Q: The target is 4a-hydroxytetrahydrobiopterin dehydratase from Gammaproteobacteria: MTTHWTEVGNPPRMEARFDFDSYDELSQFLDRAAALSEERDVHADMSFDRQSVRMKLHAPSREEGFTEGQQGLAAALERLASGETA

The starting antibody Fv, numbered sequentially along each chain, is: VH: EVQLVESGGGLVQPGKSLKLSCEASGFTSNSYYMHWVRQAPGRGLESVAYISSSGGSTKYADAVKGRFTVSRDNAKNLLFLQMNILKSEDTAMYYCARNRYAFRYWGQGTMVTVSS VL: DIQMTQSPSSLPASLGDRVTINCQASQDISTYLNWYQQKPGKAPKLLIYYAGLLADGVPSRFSGSGSGRDSSFTISSLESEDIGSYYCQQAKSSPATFGPGTKLEIK

Predicted starting complex, target first:
């Protein structure tokens, strides 16, 4: 609900861009993000640019909005990107 | 510095078993996906298996499903490949590699030869 | 499994040549495609990740592009140390799969 994620579109989607200082930092983030996604069975669409990744989560429908799983993944990814591990 | 070192290769007869190890150093093991990739002599690269950072998720190539098991011990920075019911077509150099989406680091490989 | 093809399978070239290797996937892999170099007796080395991003320490004469099913890899001016085999690899779907390889040789 904070910093990296914005909600756009109809049906709605969440989008976030994560930027890193190196490939090693991006690759560690991607591996940790992959583990979080597999644990929750929720997977964002990803696209890459230099040392950044853009992620998108699509609501199943306008009426349903984002699932609790999608909201949980977005929050977990936000904490991960902030260097938070707790 | 990141290093990966495979061991446990050798000559075995068809139908027998072999366990490969990969010792990792220079990174926090529980943060990364790990893979086994093989290469038959004179042939191309073939993914064999991967395992998630915690060890909770595994995937296998069709050719090895039911025969091979990947596992890891994150406390000891070890990755394993248990190979059962070995066949001549399993003859290959076996590499371990790191990262889910692009294999940045590779070991030197360990050779497995399955022959009577 | 997503099948990968590469062309050409063997590529004789002269020093200074521009060299292009093509890779095709059996289904859409977006930009989840990597390129590796393998020298005889050595492990593969990552050159290009996510279709077009250069790995650290890789010379700028190497480049890649593509999306969807078709990708290409280019060496702008071939040098003697570029001899070896080159593999594309999709990382969209598990298991990750490699192309059959292209052997690059000095003619």
């Amino acid at each position: 609900m904070t910093t990296h994620w914005t909600e756009v579109g109809n049906p709605p989607r969440m989008e976030a861009r994560f930027d890193f200082d190196s490939y090693d930092e991006l690759s560690q983030f991607l591996d940790r993000a992959a583990a979080l996604s597999e644990e929750r069975d929720v997977h964002a669409d990803m696209s890459f640019d230099r040392q950044s990744v853009r992620m998108k989560l699509h609501a199943p429908s306008r009426e349903e909005g984002f699932t609790e799983g999608q909201q949980g993944l977005a929050a977990a990814l936000e904490r991960l990107a902030s260097g938070e591990t707790a | 510095e990141v290093q990966l070192v495979e061991s446990g290769g050798g000559l075995v007869q068809p139908g027998k078993s072999l366990k490969l190890s990969c010792e990792a150093s220079g990174f926090t093991s529980n943060s990364y996906y790990m893979h086994w990739v093989r290469q038959a002599p004179g042939r191309g690269l073939e993914s064999v298996a991967y395992i998630s950072s915690s060890g909770g998720s595994t995937k296998y190539a069709d050719a090895v499903k039911g025969r091979f098991t990947v596992s890891r011990d994150n406390a000891k920075n070890l990755l394993f490949l248990q190979m059962n019911i070995l066949k001549s077509e399993d003859t290959a150099m076996y590499y371990c590699a790191r990262n889910r989406y692009a294999f940045r680091y590779w070991g030197q490989g360990t050779m497995v030869t399955v022959s009577s | 499994d997503i099948q990968m093809t590469q062309s050409p399978s063997s590529l004789p070239a002269s020093l200074g040549d521009r060299v292009t290797i093509n890779c095709q996937a059996s289904q859409d892999i977006s930009t989840y495609l990597n390129w590796y170099q393998q020298k005889p007796g050595k492990a593969p080395k990552l050159l290009i990740y996510y279709a077009g991003l250069l790995a650290d320490g890789v010379p700028s004469r190497f480049s890649g592009s593509g999306s969807g099913r078709d990708s290409s890899f280019t060496i702008s001016s071939l040098e003697s140390e570029d001899i070896g085999s080159y593999y594309c690899q999709q990382a969209k779907s598990s298991p990750a799969t490699f192309g059959p390889g292209t052997k690059l040789e000095i003619k």

A: Every structure and every effect on binding described here comes from computation rather than measurement.

Q: Using H: and L: for the antibody's heavy and light chains, and no prefix for the target, what does H:Ser31Ala do?

A: It is predicted to be advantageous and enters the working design. In CDR-H1, the serine hydrogen-bonds to Arg32, whereas alanine rests against Gln28. A small nonpolar contact seems to serve this edge of the helix better than the hydroxyl does.

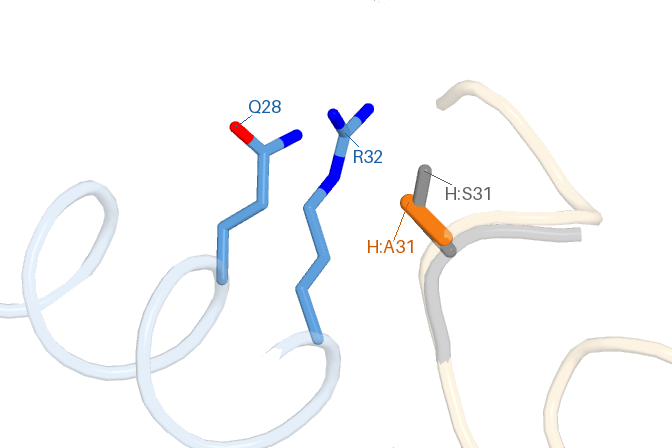
H:Ser31Ala beside Gln28 and Arg32, with the old side chain gray, the new one orange and target residues blue. Throughout, dashed lines are the polar contacts of just the one model drawn; only those that persist from model to model count as bonds in the text.

Q: What about H:Tyr32Arg + L:Tyr50Phe + L:Asp56Lys?

A: Predicted affinity decreases sharply, and the antibody docks differently. H:Tyr32 lies against Gln28 and Asp31, hydrogen-bonding to the former, but its replacement meets His43. L:Phe50 leaves Leu30 and Phe48 for Asp31, Arg32 and Ala35, while L:Lys56 reaches Glu39. No single edit can be blamed, and all are dropped.

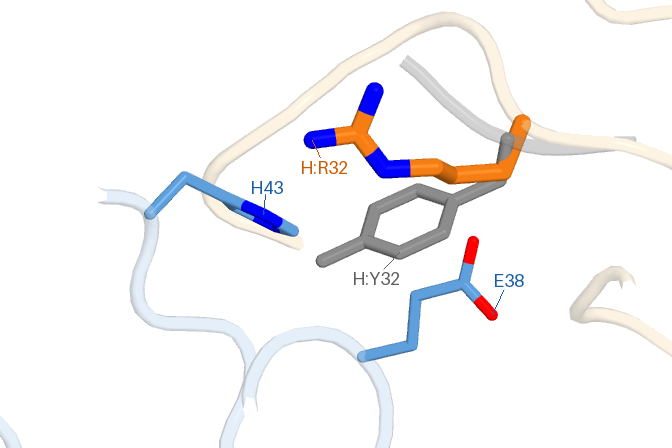
H:Tyr32Arg near Glu38 and His43, with the old binder overlaid on the new pose.

Q: And H:Asn99Lys?

A: This is predicted to be severely damaging, leaving no reliable model of the complex. The CDR-H3 asparagine sits against Asp31 and hydrogen-bonds to it. Lysine offers a complementary charge, but may be too long for the space.

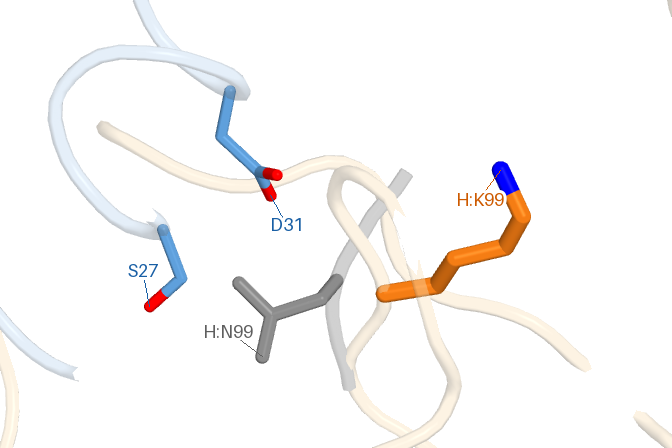
H:Asn99Lys overlaid on the earlier pose, near Ser27 and Asp31.

Q: How does H:Tyr33Leu + L:Tyr50Asn + L:Leu53Thr fare?

A: Predicted affinity decreases greatly, with no dependable pose. H:Tyr33 spans Asp31, Ala34, Ala35 and Glu38 with both packing and hydrogen bonds. L:Tyr50 covers Leu30 and Phe48, and L:Leu53 covers Phe48 through Arg50. Shrinking all of them plausibly removes support from both the helix and the neighboring strand.

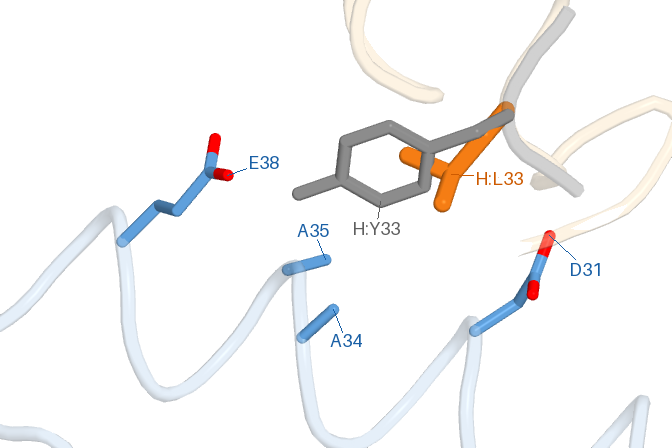
H:Tyr33Leu overlaid on the earlier pose, with Asp31, Ala34, Ala35 and Glu38.

Q: What happens with L:Asp56Phe?

A: It is predicted to be highly damaging, and the binding geometry becomes uncertain. This CDR-L2 aspartate only grazes Tyr23, so its contacts do not explain the loss.

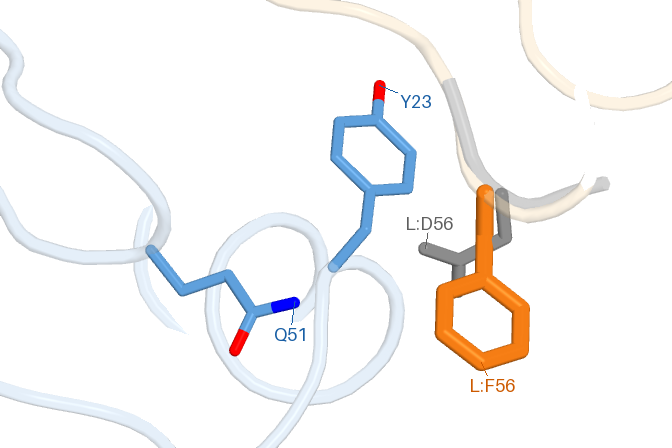
L:Asp56Phe overlaid on the earlier pose, near Tyr23 and Gln51.

Q: What does H:Ser54Asn bring?

A: Predicted affinity increases, and the edit is kept. Neither residue at this CDR-H2 position holds a steady target contact. Elsewhere, H:Asn99 loses its hydrogen bond to Asp31 and H:Arg100 a salt bridge to Glu38, so the contacts leave the gain unexplained.

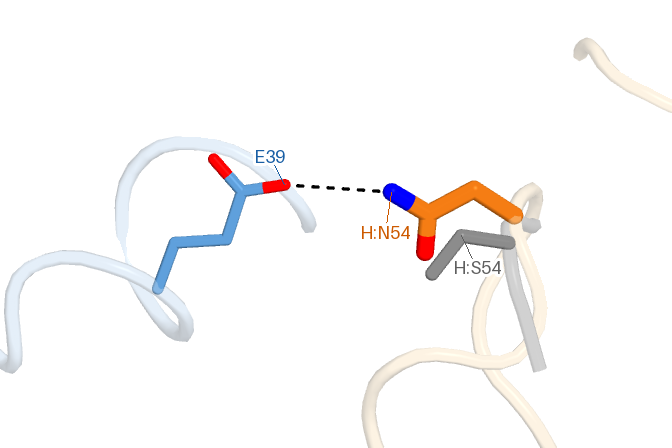
H:Ser54Asn near Glu39.

Q: How about H:Ser57Arg + L:Tyr49Trp + L:Leu54Phe?

A: The set is predicted to be damaging and is discarded. H:Arg57 bonds to the backbone of Glu38 in place of serine's hydrogen bond to that residue. Tryptophan extends the framework contact at L:49 from Tyr23 to Leu26, Leu30 and Phe48. However, the backbone hydrogen bond from L:54 to Arg50 disappears, as does L:Tyr50's contact with Leu30. The added bulk may displace useful neighbors.

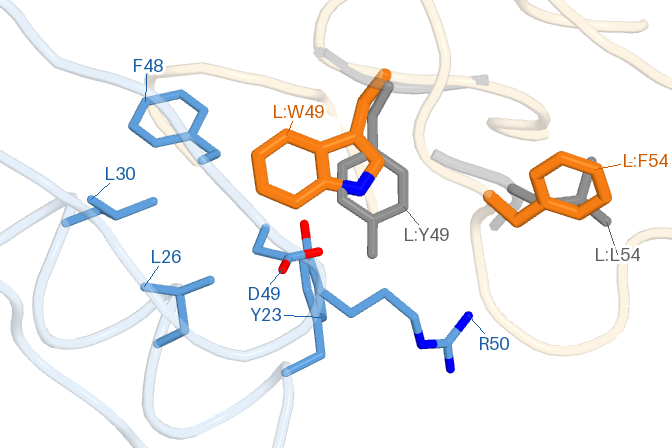
L:Tyr49Trp + L:Leu54Phe with Tyr23, Leu26, Leu30, Phe48, Asp49 and Arg50.

Q: What comes of H:Ser52Thr + H:Gly56Arg + H:Ser57Ile?

A: Predicted affinity increases, and all three CDR-H2 edits join the working design. H:Arg56 forms a salt bridge with Glu39, where glycine had no steady contact. H:Ile57 trades a hydrogen bond to Glu38 for packing against both glutamates, while H:Thr52 stays peripheral. H:Lys59 also pairs with Glu38 and H:Asn30 bonds to Arg32, though H:Arg104 loses its salt bridge to Asp24. Positive charge and nonpolar cover plausibly suit these acidic side chains, but the credit belongs to the set.

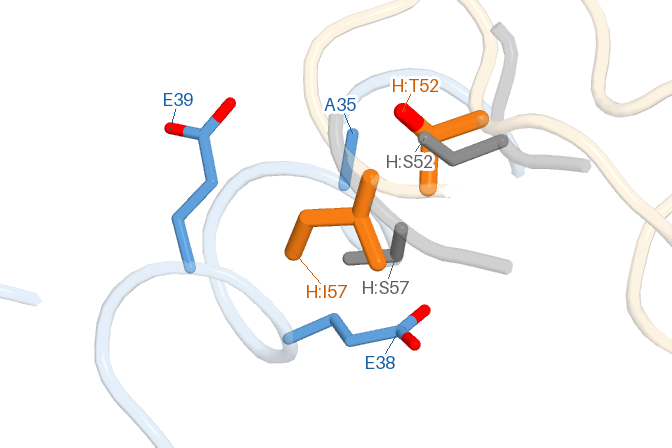
H:Ser57Ile + H:Ser52Thr with Ala35, Glu38 and Glu39.

Q: And L:Leu53Val?

A: Predicted affinity decreases, so leucine stays. It rests on Asp49 in the target's loop, whereas valine merely brushes Phe48. The shorter side chain probably lacks the reach.

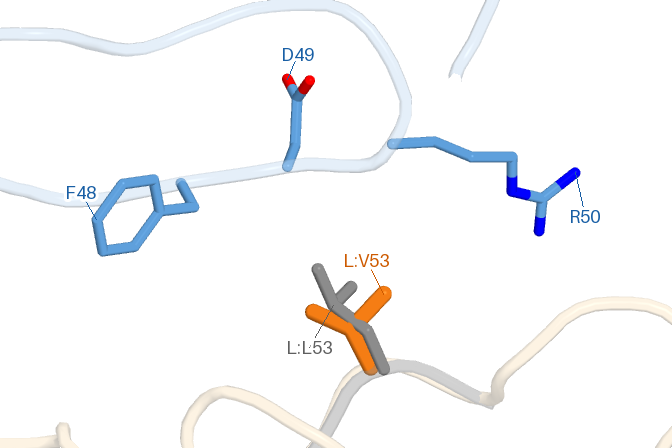
L:Leu53Val beside Phe48, Asp49 and Arg50.

Q: What does H:Asn99Tyr do?

A: It is predicted to be strongly damaging. By now the asparagine only lightly touches Ser27 and Asp31. With tyrosine, the antibody adopts another pose, in which the ring skims Gly83. Together with the lysine trial, this suggests little room at H:99.

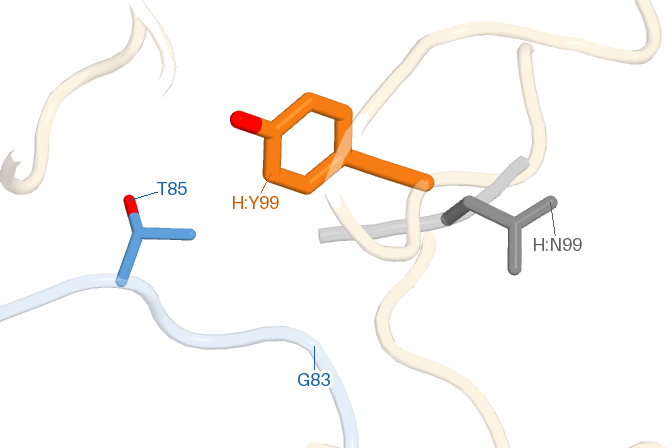
H:Asn99Tyr near Gly83 and Thr85, with the old binder overlaid on the new pose.

Q: How does L:Leu53Ile compare?

A: This edit is predicted to be tolerated, without a gain that would displace leucine. Isoleucine keeps the Asp49 contact and adds Arg50. Given the valine result, size seems to matter more here than branching.

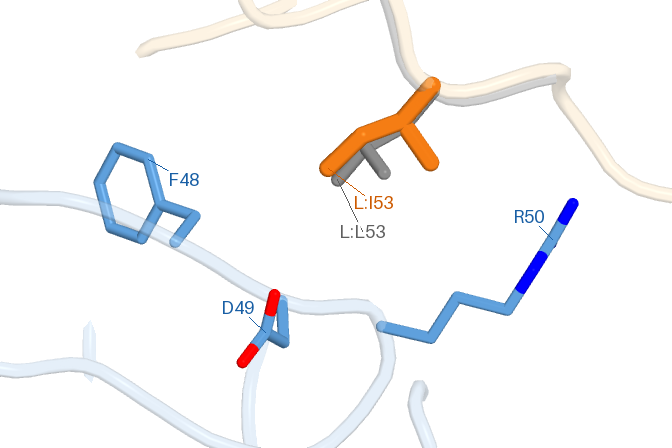
L:Leu53Ile beside Phe48, Asp49 and Arg50.

Q: What about H:Asn30Ser + H:Arg104Asn + L:Tyr49Ser?

A: Predicted affinity is essentially unchanged, and the working design stands. H:Ser30 loses the bond to Arg32, and L:Ser49 gives up tyrosine's packing on Tyr23 and its bond to Arg50. H:Asn104 bonds to Ser27 instead of leaning on Tyr23. The pose shifts, and new backbone hydrogen bonds from H:Ala31 to Gln28 and Arg32 may offset the losses.

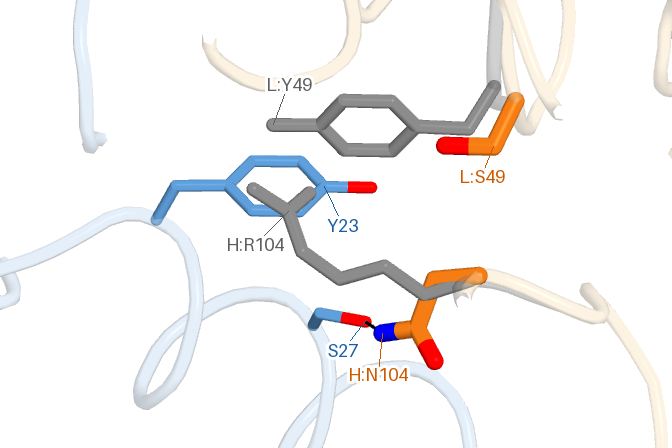
L:Tyr49Ser + H:Arg104Asn near Tyr23 and Ser27, with the old binder overlaid on the new pose.

Q: What follows from H:Tyr33Arg?

A: Predicted affinity decreases steeply, and no credible pose emerges. The tyrosine lies over Asp31, Ala34 and Ala35, and hydrogen-bonds to Glu38 and to both alanine backbones. Arginine suits the nearby acids in charge, but probably cannot reproduce the fit of a flat, hydroxyl-bearing ring against the helix.

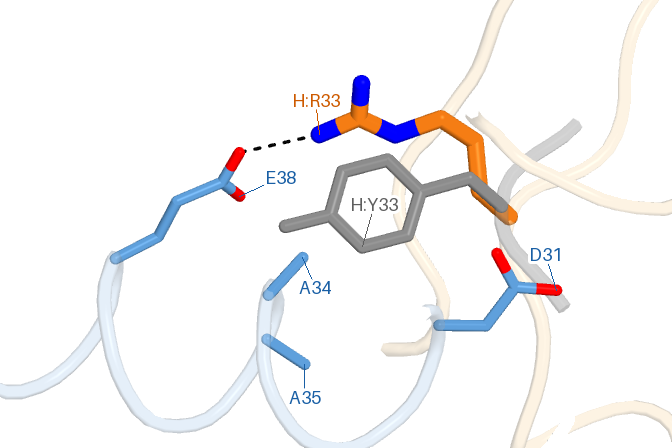
H:Tyr33Arg with Asp31, Ala34, Ala35 and Glu38.

Q: And H:Tyr32Phe + H:Tyr101Val + L:Tyr32Lys?

A: Together they are predicted to be very damaging, with the pose unresolved. H:Tyr32 contacts Ser27, Gln28 and Asp31, and H:Tyr101 covers Leu30, Ala34 and Met46. L:Tyr32 packs against Met46 and Phe48 and bonds to the Met46 backbone. Removing two rings from this greasy patch is a plausible cause, though the trial isolates no edit.

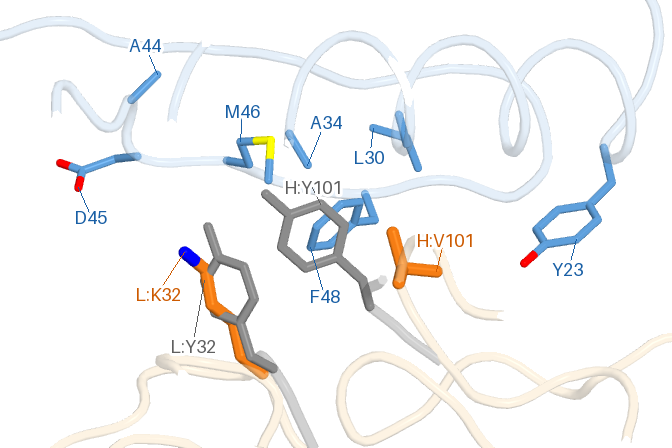
H:Tyr101Val + L:Tyr32Lys overlaid on the earlier pose, with target residues including Leu30, Ala34, Met46 and Phe48.

Q: How does H:Tyr101Trp fare?

A: It is predicted to be tolerated, with no clear benefit, so tyrosine remains. Tryptophan preserves the contacts with Leu30, Ala34 and Met46 and extends to Phe48. The patch apparently accepts either large aromatic.

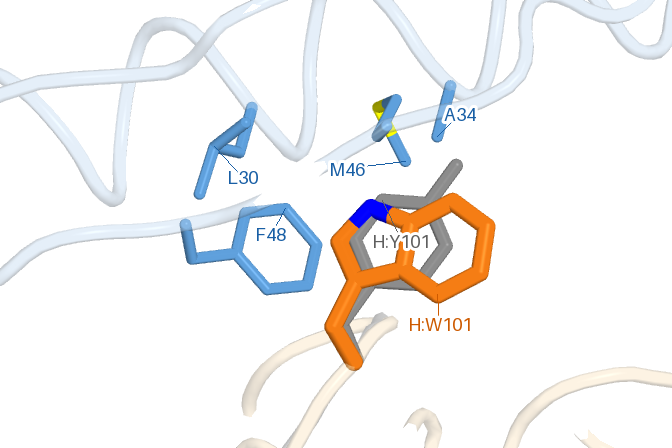
H:Tyr101Trp with Leu30, Ala34, Met46 and Phe48.

Q: And H:Tyr101Lys?

A: Predicted affinity decreases drastically, and the complex cannot be modelled with confidence. Leu30, Ala34 and Met46 offer a ring nonpolar surface, but offer lysine no partner for its charge, which probably explains the contrast with tryptophan.

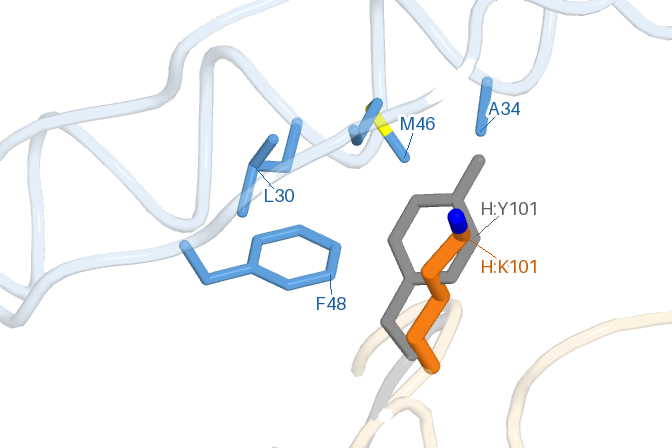
H:Tyr101Lys overlaid on the earlier pose, with Leu30, Ala34, Met46 and Phe48.

Q: What about H:Tyr50Arg + H:Ser53Asn + H:Tyr101Thr?

A: The combination is predicted to be severely damaging and yields no trustworthy pose. H:Tyr50 both packs against Glu38 and hydrogen-bonds to it, while H:Ser53 only skirts the helix. Threonine is probably too small to cover Leu30, Ala34 and Met46 as H:Tyr101 does, but the other edits may share the blame.

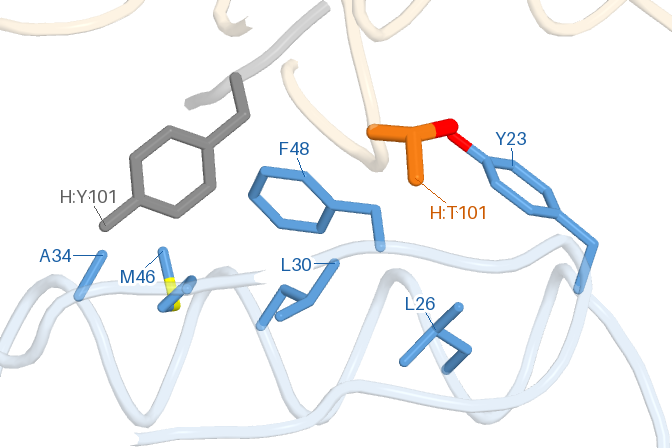
H:Tyr101Thr overlaid on the earlier pose, with target residues including Leu30, Ala34, Met46 and Phe48.

Q: What does H:Asn99Gly + H:Ala102Phe + H:Arg104Asp do?

A: Predicted affinity increases, and these CDR-H3 edits are kept. Where alanine had no steady contact, H:Phe102 packs against Tyr23, Leu30 and Phe48. H:Asp104 hydrogen-bonds to Tyr23, replacing arginine's packing, and H:Gly99 still grazes Asp31. Nearby, L:Tyr49 moves from Tyr23 to Phe48, and L:Tyr32 loses Phe48. The new ring may fill a hydrophobic gap while glycine gives the loop room, though their contributions cannot be separated.

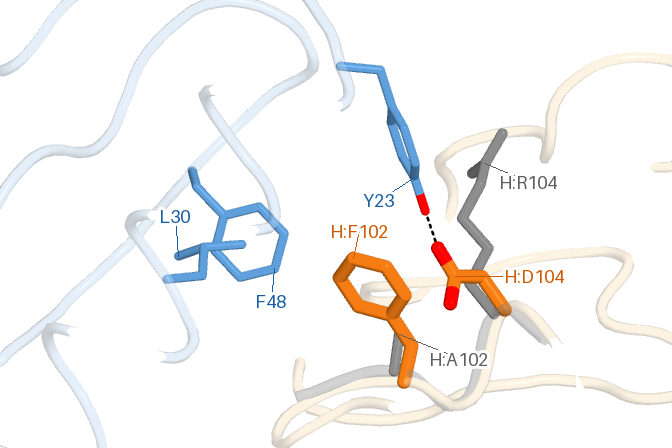
H:Ala102Phe + H:Arg104Asp with Tyr23, Leu30 and Phe48.

Q: Which design comes out best overall?

A: The one carrying H:Ser31Ala + H:Ser52Thr + H:Ser54Asn + H:Gly56Arg + H:Ser57Ile + H:Asn99Gly + H:Ala102Phe + H:Arg104Asp, with the light chain unchanged. Its predicted affinity is far above that of the start, and its interface is modelled with confidence. Its sequence is: VH: EVQLVESGGGLVQPGKSLKLSCEASGFTSNAYYMHWVRQAPGRGLESVAYITSNGRITKYADAVKGRFTVSRDNAKNLLFLQMNILKSEDTAMYYCARGRYFFDYWGQGTMVTVSS VL: DIQMTQSPSSLPASLGDRVTINCQASQDISTYLNWYQQKPGKAPKLLIYYAGLLADGVPSRFSGSGSGRDSSFTISSLESEDIGSYYCQQAKSSPATFGPGTKLEIK

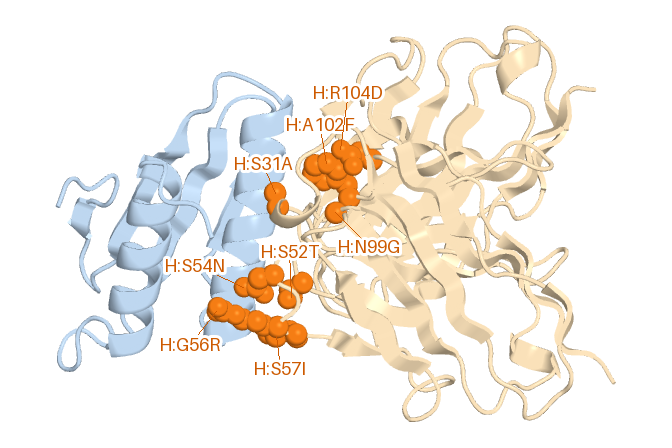
The whole final complex, with the target pale blue, the binder pale orange and side chains that differ from the start as orange spheres.

Q: What does this target want from a binder?

A: The predictions favor aromatic cover for the hydrophobic patch between helix and strand. That means tyrosine or tryptophan at H:101 over Leu30, Ala34 and Met46, with H:Phe102, introduced as part of a set, against Tyr23, Leu30 and Phe48. L:Tyr32 and L:Tyr50 line the strand and bond to the Met46 backbone, while leucine or isoleucine at L:53 reaches Asp49.

Along the helix, they favor H:Tyr33 for its packing and hydrogen bonds, beside H:Tyr32 and a small H:Ala31. Around Glu38 and Glu39, the favored arrangement combines hydrogen bonds from H:Tyr50 and, in the final model, H:Asn54 with the charge of H:Arg56 and the nonpolar surface of H:Ile57.

They disfavor long or bulky residues at H:99, valine at L:53, phenylalanine at L:56, and charged replacements for the rings at H:33 and H:101. Positive charge appears useful at the acidic rim, but is a poor substitute for close fit at the center.